# Antibody variants against a histidine kinase, edit by edit

Target sequence, from a histidine kinase: MKISDVLRSKGGGVVTIKPDETVSGLLSLLAEHRIGACVVSIDGSTVDGIVSERDVVRHLHTSGTGILEAPVSQIMTSDVTTGSADDDIAALAGTMTEQRVRHVPIVDGEGRLTAIVSIGDVVKHRLSELQSEADQLRDYITH

Starting antibody Fv, with heavy (HC) and light (LC) chains each numbered sequentially: VH: QVQLVQSGAEVKKPGASVKVSCKAFGYTFIFRIIHWVRQAPGQGLEWVGWIHPKYGYTNYAQKFQGRVTMTRDTSISTAYMELSRLRSDDTAVYYCARQADDEIALDIWGQGTMVTVSS VL: DIQMTQSPSSVSASVGDRVTIACRASESIGRALNWYQQRPGKAPQLLIYAADNLHSGVPSRFSGSGSGTDFTLTINSLQPEDFATYYCQQMGVLTSTFGGGTKLEIK

The predicted pose of the binder on its target:
Amino acid sequence: MKISDVLRSKGGGVVTIKPDETVSGLLSLLAEHRIGACVVSIDGSTVDGIVSERDVVRHLHTSGTGILEAPVSQIMTSDVTTGSADDDIAALAGTMTEQRVRHVPIVDGEGRLTAIVSIGDVVKHRLSELQSEADQLRDYITH
Amino acid sequence: QVQLVQSGAEVKKPGASVKVSCKAFGYTFIFRIIHWVRQAPGQGLEWVGWIHPKYGYTNYAQKFQGRVTMTRDTSISTAYMELSRLRSDDTAVYYCARQADDEIALDIWGQGTMVTVSS
Amino acid sequence: DIQMTQSPSSVSASVGDRVTIACRASESIGRALNWYQQRPGKAPQLLIYAADNLHSGVPSRFSGSGSGTDFTLTINSLQPEDFATYYCQQMGVLTSTFGGGTKLEIK
């Protein structure tokens, strides 16, 4: 199963936030779209960084509520691992595990942002893949 | 190897300006905020400000507001700090330091640049 | 502006001793407190970030503690390379302040 298959079932749009937006604005955006992470992009196409609910919780713990007024560029992860729609889901799952990341932005051949894939997306579609393989085997041996 | 390499020592007269450079090696320059910190002879560390090299955003300590300008050239992975209207009490070693990825701490420091302001 | 006060300003100790250095903020800074070591003639090096997190490669004899206004750096079983000046730093997302430093000298 390729990442392109995951993206077809998930839908097309990707939510981004500009680097000078506040952490408070990020929290509103995450809540509105019911997502756990957001790609930081100055123009909607570049992958400048990634910022998650976990990042916000960690910085609230460390620095207190003052971080809510800070720009997201101050707390984002800038060295972001990206993927391709042509990547295999099992390979992406391996990358997520090895690099301890829960979200991977998907870029095209020119490095432009096209989507974001979560570990939850990967697990959901891997379970569906295993169920389909089991059903096909059952059908084969009953016929 | 990750490192920050600063320009050489400077001797200036009061009223002049100085511009110190800080070149990054071994990492992607635009991914990390650069801070400037100074240390007068025999004294402690004093924070001057930071620059975000990707966007050019800056923030300066109130003490330096109006006299300091931080810039960068992303094509050569170099940050700059310019301090104008120099006084004898600006004599110090000036450090650049890199902010850690997603942590609020300074994980890599340049070797320092001595700026001497004397008549 | 947040002021950071370190104590003592200097301390004499022997190899093998345990040393404790204090840092106090003028107002609560949560856990936004870092520690740095500066050897004579060298740039500072990060030891501890976010009050108690050991930076990569720093020996386990170093530890940090505290939150709010009162913070402590502890060095267990001093080594010859530990004789240096130690700085605390309040580092917020926008601005920062260093403590005055504590010079650790060989007895």

Nothing here is measured: every structure and outcome is a computed prediction.

## 1. HC p.Trp50Thr and p.His52Trp

In CDR-H2, HC Trp50 grazes target Gln74, and HC His52 brushes target Ser73 and Met76. Does shrinking the first and enlarging the second make a weaker binder?

Prediction: Yes, weaker. The variant has no reliable modelled placement on the target, so contacts cannot explain the loss, and neither edit can be blamed alone. The starting design remains the parent, the best design so far.

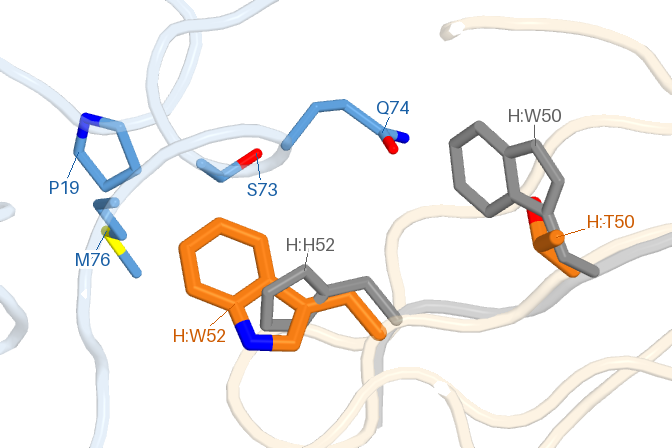
HC p.Trp50Thr and p.His52Trp near target Ser73, Gln74 and Met76, with old side chains in gray, new ones in orange and target residues in blue. Throughout, dashed lines are the polar contacts of just the one model drawn; the description keeps to bonds found in a majority of the models.

## 2. HC p.Tyr57Leu and LC p.Leu94Phe

HC Tyr57 in CDR-H2 rests against target loop residue Asp20, while LC Leu94 in CDR-L3 just reaches target Pro71. Is a variant with leucine and phenylalanine in their places a weaker or stronger partner?

Prediction: Weaker, it appears. Again the modelled complex is too uncertain to show which edit matters or why. Both are dropped.

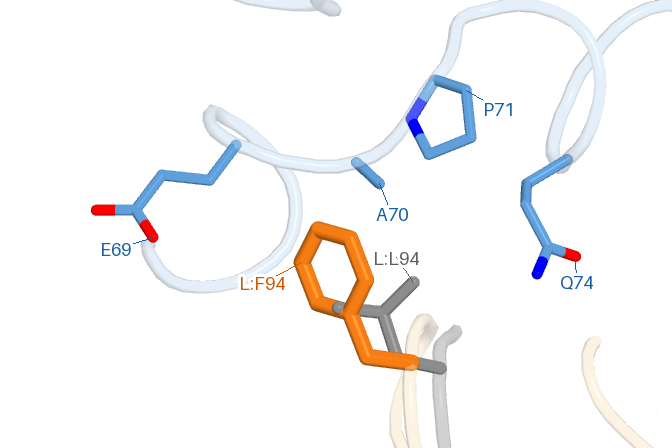
LC p.Leu94Phe near target Glu69, Ala70, Pro71 and Gln74.

## 3. LC p.Gly30Tyr

LC Gly30 in CDR-L1 has no side chain and only skims target Thr62. If it became tyrosine, would binding suffer?

Prediction: No, binding would improve, and by a large margin. LC Tyr30 lies against target Ser63 and Gly64, where a helix gives way to a loop. Covering this surface probably outweighs the loss of contacts with target Gln74, namely packing by HC Ile33 and a backbone hydrogen bond from LC Val93. This variant becomes the parent.

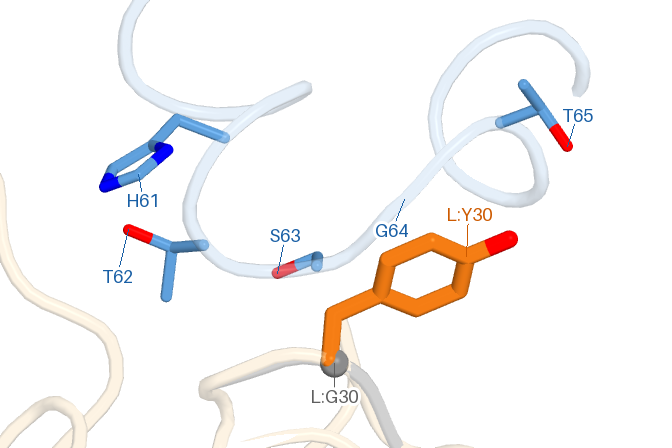
LC p.Gly30Tyr beside target His61 through Thr65.

## 4. HC p.Glu103Arg

HC Glu103 in CDR-H3 forms a salt bridge with Arg58 on a target helix. With this charge reversed, how would the binder fare?

Prediction: Likely on par with the parent. The bridge disappears, and HC Arg103 hardly meets target Arg58. The ion pair may contribute little overall, as is common where water competes for the charges. The parent keeps its glutamate.

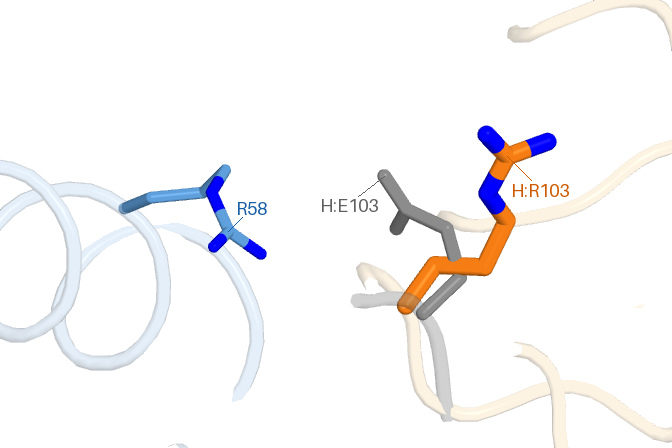
HC p.Glu103Arg next to target Arg58.

## 5. HC p.His52Phe and p.Ile104Phe

HC His52 lightly touches target Ser73 and Met76, and HC Ile104 in CDR-H3 sits against target His59. Does phenylalanine at both positions weaken binding?

Prediction: Yes, it does. HC Phe52 presses on target Ser73, which HC Tyr55 no longer packs against, and HC Phe104 still meets target His59. HC Lys54 also gains a salt bridge to target Asp48. The extra bulk may be awkward to accommodate, but the contacts give no clear cause. Neither edit is kept.

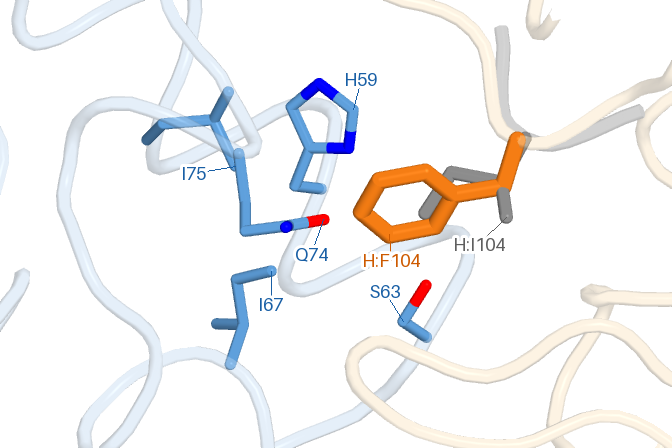
HC p.Ile104Phe among target His59, Ser63, Ile67, Gln74 and Ile75.

## 6. LC p.Tyr30Gln

LC Tyr30 covers target Ser63 and Gly64. Is the glutamine variant a weaker or stronger partner?

Prediction: Apparently neither. LC Gln30 covers the same residues, which suggests that the advantage over glycine comes from reaching this patch and does not require an aromatic ring. Tyrosine stays.

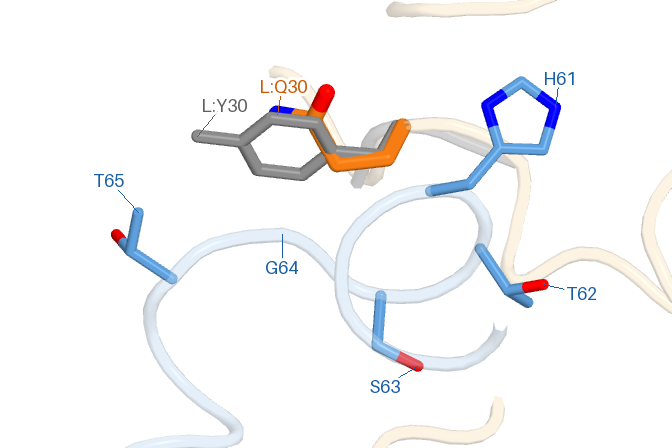
LC p.Tyr30Gln alongside target Thr62, Ser63 and Gly64.

## 7. HC p.Ile104Asn

HC Ile104 offers a nonpolar surface to the ring of target His59. If it became a polar asparagine, would binding suffer?

Prediction: Yes, binding would suffer. HC Asn104 leaves target His59 and only grazes target Ser63, while HC Glu103 loses its salt bridge to target Arg58. An amide with no good hydrogen-bond partner may be costly here, or may shift the loop. The edit is dropped.

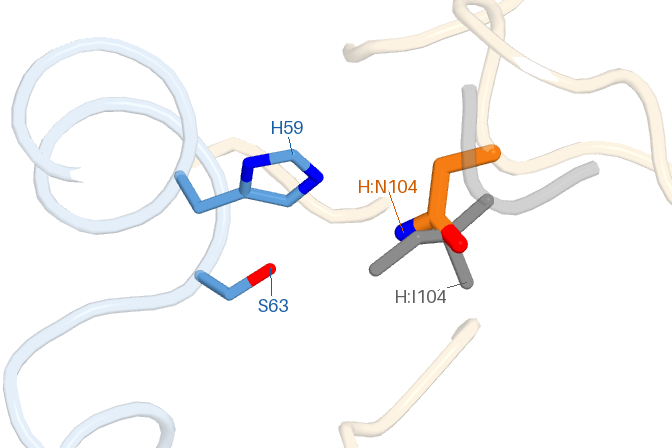
HC p.Ile104Asn near target His59 and Ser63.

## 8. HC p.Lys54Arg

In the current parent, HC Lys54 of CDR-H2 leans on Asp48 in a target strand without forming a salt bridge. Were the binder to carry arginine here, how would it fare?

Prediction: Likely better than the parent. HC Arg54 keeps the packing, forms a salt bridge with target Asp48 and hydrogen-bonds to its backbone. The charge is unchanged, so the gain probably comes from arginine's broad guanidinium group, which can engage side chain and backbone together. This variant becomes the parent.

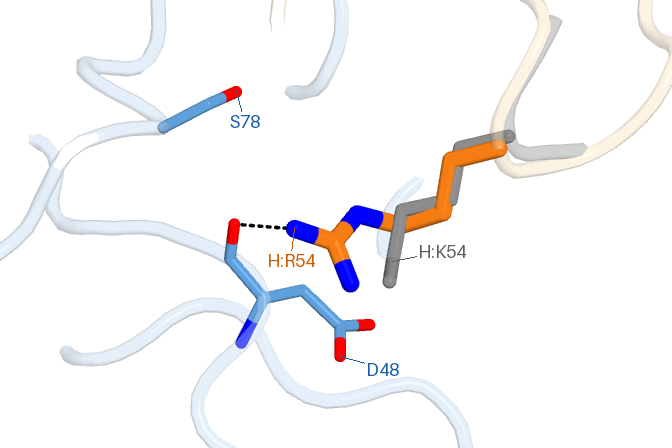
HC p.Lys54Arg with target Asp48 and Ser78.

## 9. HC p.Phe31Asn and p.Asp102Gly

HC Phe31 in CDR-H1 lies on target loop residues Ser78 and Asp79. HC Asp102 in CDR-H3 hydrogen-bonds to target Thr77 and, through its own backbone, to target Arg58. Does moving to two smaller residues make a weaker binder?

Prediction: No, a stronger one. HC Asn31 stays against target Ser78 and hydrogen-bonds to its backbone and to target Asp79. HC Gly102 gives up the bond to target Thr77, but its backbone now bonds to both target Arg58 and His59. Nearby, HC Arg32 gains a salt bridge to target Asp79, and HC Asp101 settles against target Ser78, though close to the like charge of Asp79.

A richer polar network plausibly suits this polar loop, but the credit cannot be divided between the edits. Both pass into the new parent.

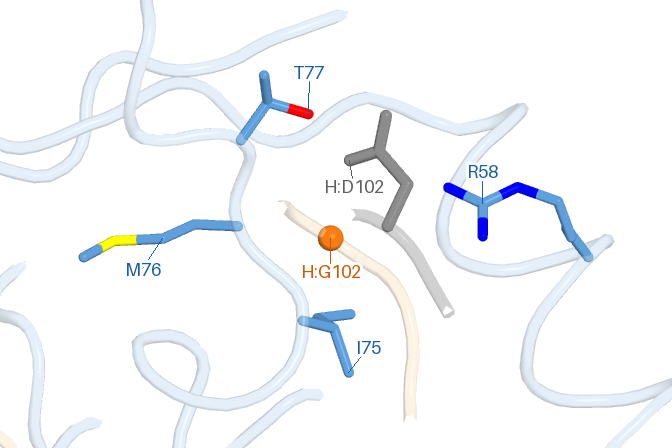
HC p.Asp102Gly near target Arg58, Ile75, Met76 and Thr77.

## 10. HC p.His52Asn

HC His52 still makes only glancing contact with target Ser73 and Met76. Is the asparagine variant a weaker or stronger partner?

Prediction: Neither, it seems. HC Asn52 is similarly peripheral, brushing target Ser73 and Gln74, so exchanging these modest polar side chains probably changes little. Histidine stays.

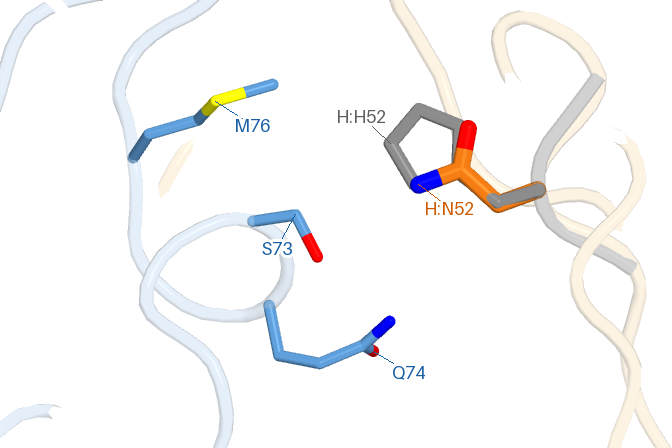
HC p.His52Asn beside target Ser73, Gln74 and Met76.

## 11. LC p.Val93Met

LC Val93 in CDR-L3 nestles against a hydrophobic patch formed by target Ile67 and Ala70. If it became the longer methionine, would binding suffer?

Prediction: No, it would hold steady. LC Met93 keeps those contacts and extends to target His59 and Ile75, but HC Trp50 loses the packing it has with target Gln74 in this parent. Gain and loss may cancel, and valine is retained.

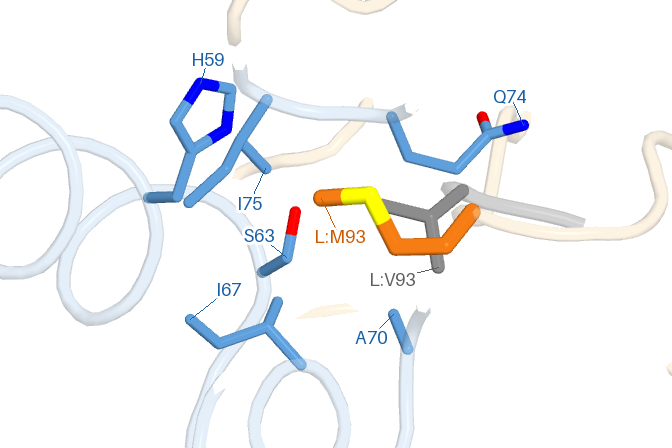
LC p.Val93Met among target His59, Ile67, Ala70 and Ile75.

## 12. HC p.Ile33Ser and p.Ile104Ser

HC Ile33 in CDR-H1 skims target Gln74, and HC Ile104 rests on target His59. With serine at both positions, how would the binder fare?

Prediction: Likely level with the parent. HC Ser33 still skims target Gln74, HC Ser104 makes no lasting target contact, and LC Val93 regains its backbone hydrogen bond to target Gln74.

Packing against target His59 thus looks dispensable in this setting, so its loss alone may not explain the result for HC p.Ile104Asn. The parent and the accompanying edit differ, however, which blurs the comparison. Neither serine is carried forward.

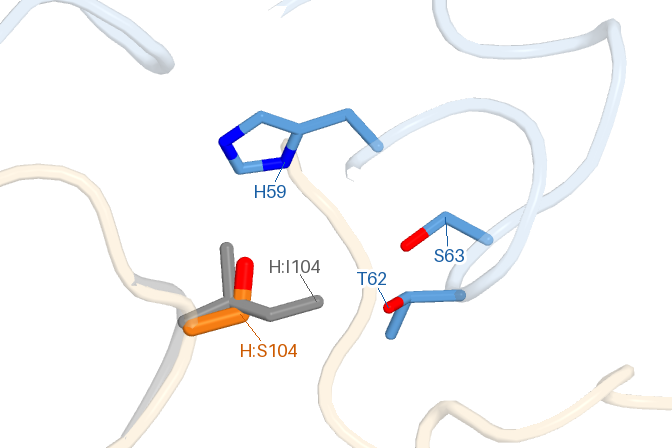
HC p.Ile104Ser near target His59, Thr62 and Ser63.

## 13. HC p.Gly102Ser

HC Gly102 uses its backbone to hydrogen-bond with target Arg58 and His59. Does adding serine's side chain weaken binding?

Prediction: No, binding is about unchanged. HC Ser102 keeps those bonds, adds others to target Arg58 and the backbone of target Ile75, and touches target Thr77. HC Ile104 also picks up target Thr62. The new bonds may merely repay the cost of stripping water from the hydroxyl. Glycine stays.

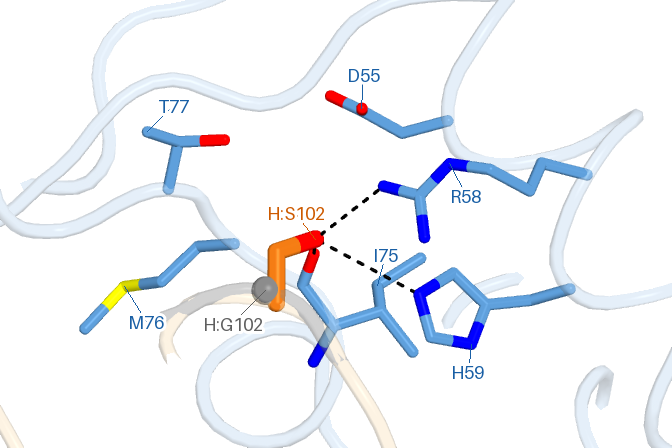
HC p.Gly102Ser with target Arg58, His59, Ile75 and Thr77.

## 14. HC p.Asp101Asn

HC Asp101 in CDR-H3 lies along target Thr77, Ser78 and Asp79 and hydrogen-bonds to the backbone of the latter two, despite the nearby negative charge. Is the neutral asparagine variant a weaker or stronger partner?

Prediction: Weaker, it appears. The like-charge pairing is gone, but HC Asn101 retains only the bond to target Ser78 and packing against target Asp79. A carboxylate can accept hydrogen bonds from backbone NH groups on both oxygens, and that grip is probably worth more than the repulsion costs. Aspartate is retained.

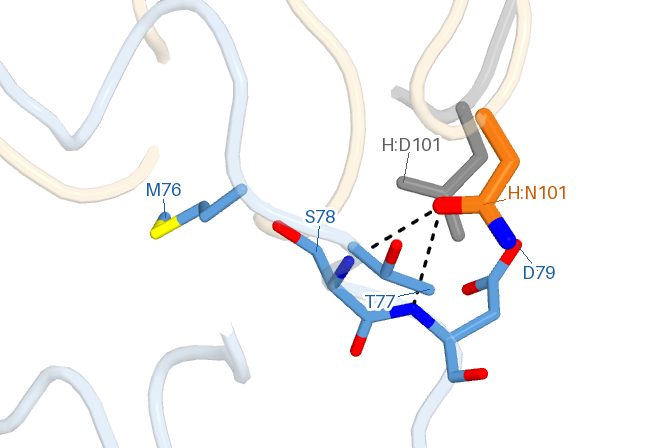
HC p.Asp101Asn along target Met76 through Asp79.

## 15. LC p.Arg31His

LC Arg31 in CDR-L1 lies against target helix residues His61 and Thr62, hydrogen-bonding to the first and pairing backbone to backbone with the second. If it became histidine, would binding suffer?

Prediction: No, it would hold steady. LC His31 preserves the packing and backbone pairing and bonds to the backbone of target His61, while LC Ala32 gains packing against target Thr62. The hold here may depend largely on the main chain. Arginine stays.

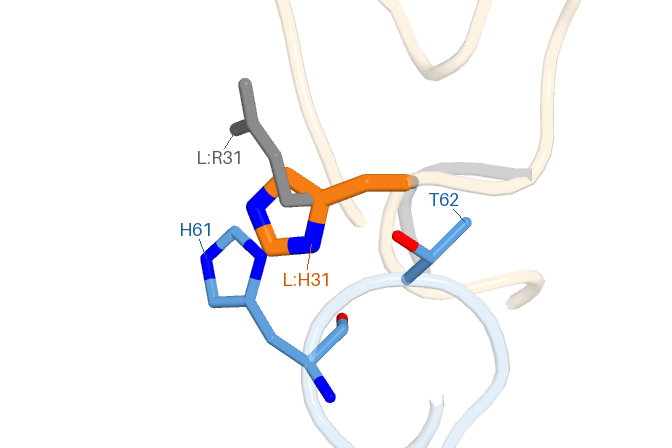
LC p.Arg31His next to target His61 and Thr62.

## 16. HC p.Ile33His

HC Ile33 only just reaches target Gln74. Were the binder to carry histidine here, how would it fare?

Prediction: Likely on par with the parent. HC His33 packs against target Gln74 and hydrogen-bonds to it, and HC Ile104 gains contact with target Thr62. These added contacts do not explain the flat result, and the edit is not kept.

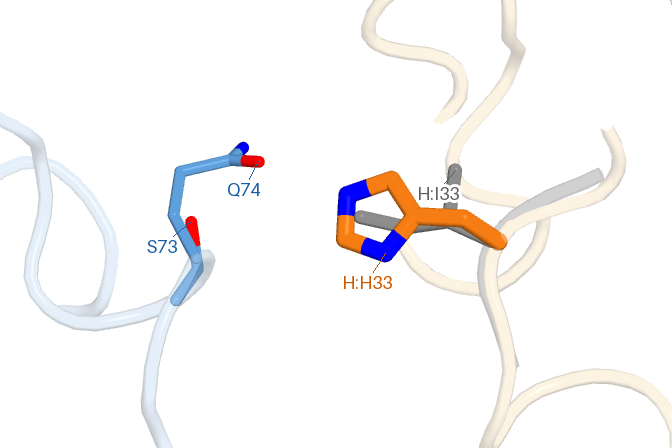
HC p.Ile33His beside target Ser73 and Gln74.

## The resulting design

The best design in the series is variant 9, which carries LC p.Gly30Tyr with HC p.Phe31Asn, p.Lys54Arg and p.Asp102Gly. It is predicted to bind far better than the start, and its interface is modelled with confidence.

Its sequence: VH: QVQLVQSGAEVKKPGASVKVSCKAFGYTFINRIIHWVRQAPGQGLEWVGWIHPRYGYTNYAQKFQGRVTMTRDTSISTAYMELSRLRSDDTAVYYCARQADGEIALDIWGQGTMVTVSS VL: DIQMTQSPSSVSASVGDRVTIACRASESIYRALNWYQQRPGKAPQLLIYAADNLHSGVPSRFSGSGSGTDFTLTINSLQPEDFATYYCQQMGVLTSTFGGGTKLEIK

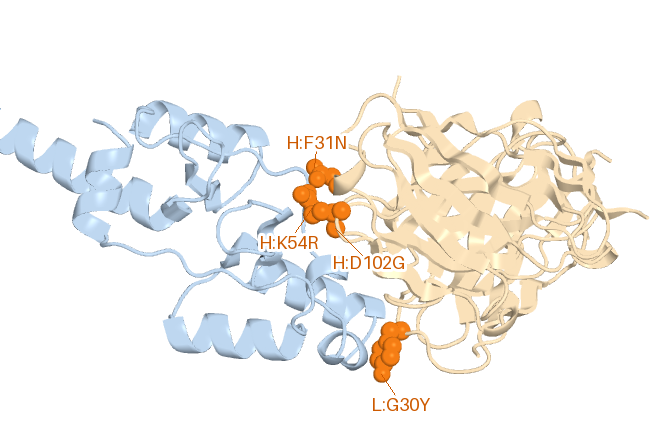
The whole final complex, with the target in pale blue, the binder in pale orange and side chains that differ from the start as orange spheres.

## What this target wants from a binder

Around target His61 to Gly64, the predictions favor a side chain at LC position 30 that reaches target Ser63 and Gly64. Tyrosine gives a large predicted gain over glycine, and glutamine does about as well. The backbones of LC Arg31 and Ala32 hold target Thr62, while a hydrophobic valine or methionine at LC position 93 covers target Ile67 and Ala70.

At target Asp48, they favor arginine over lysine at HC position 54, with HC Tyr55 adding a hydrogen bond and broad packing.

Along the target loop from Thr77 to Asp79, they favor polar partners: HC Asp101 for the backbone, HC Arg32 for the charge, and HC Asn31, tested only together with HC p.Asp102Gly. Either glycine or serine at HC position 102 allows backbone bonds to target Arg58 and His59.

The predictions argue against asparagine at HC position 101 or 104. They also disfavor the paired edits that put a large aromatic at HC position 52, and HC p.Tyr57Leu with LC p.Leu94Phe, though none of those edits is tested alone. Extra contacts are no guarantee, since those added at LC position 93 and HC positions 33 and 102 by methionine, histidine and serine leave predicted binding about the same.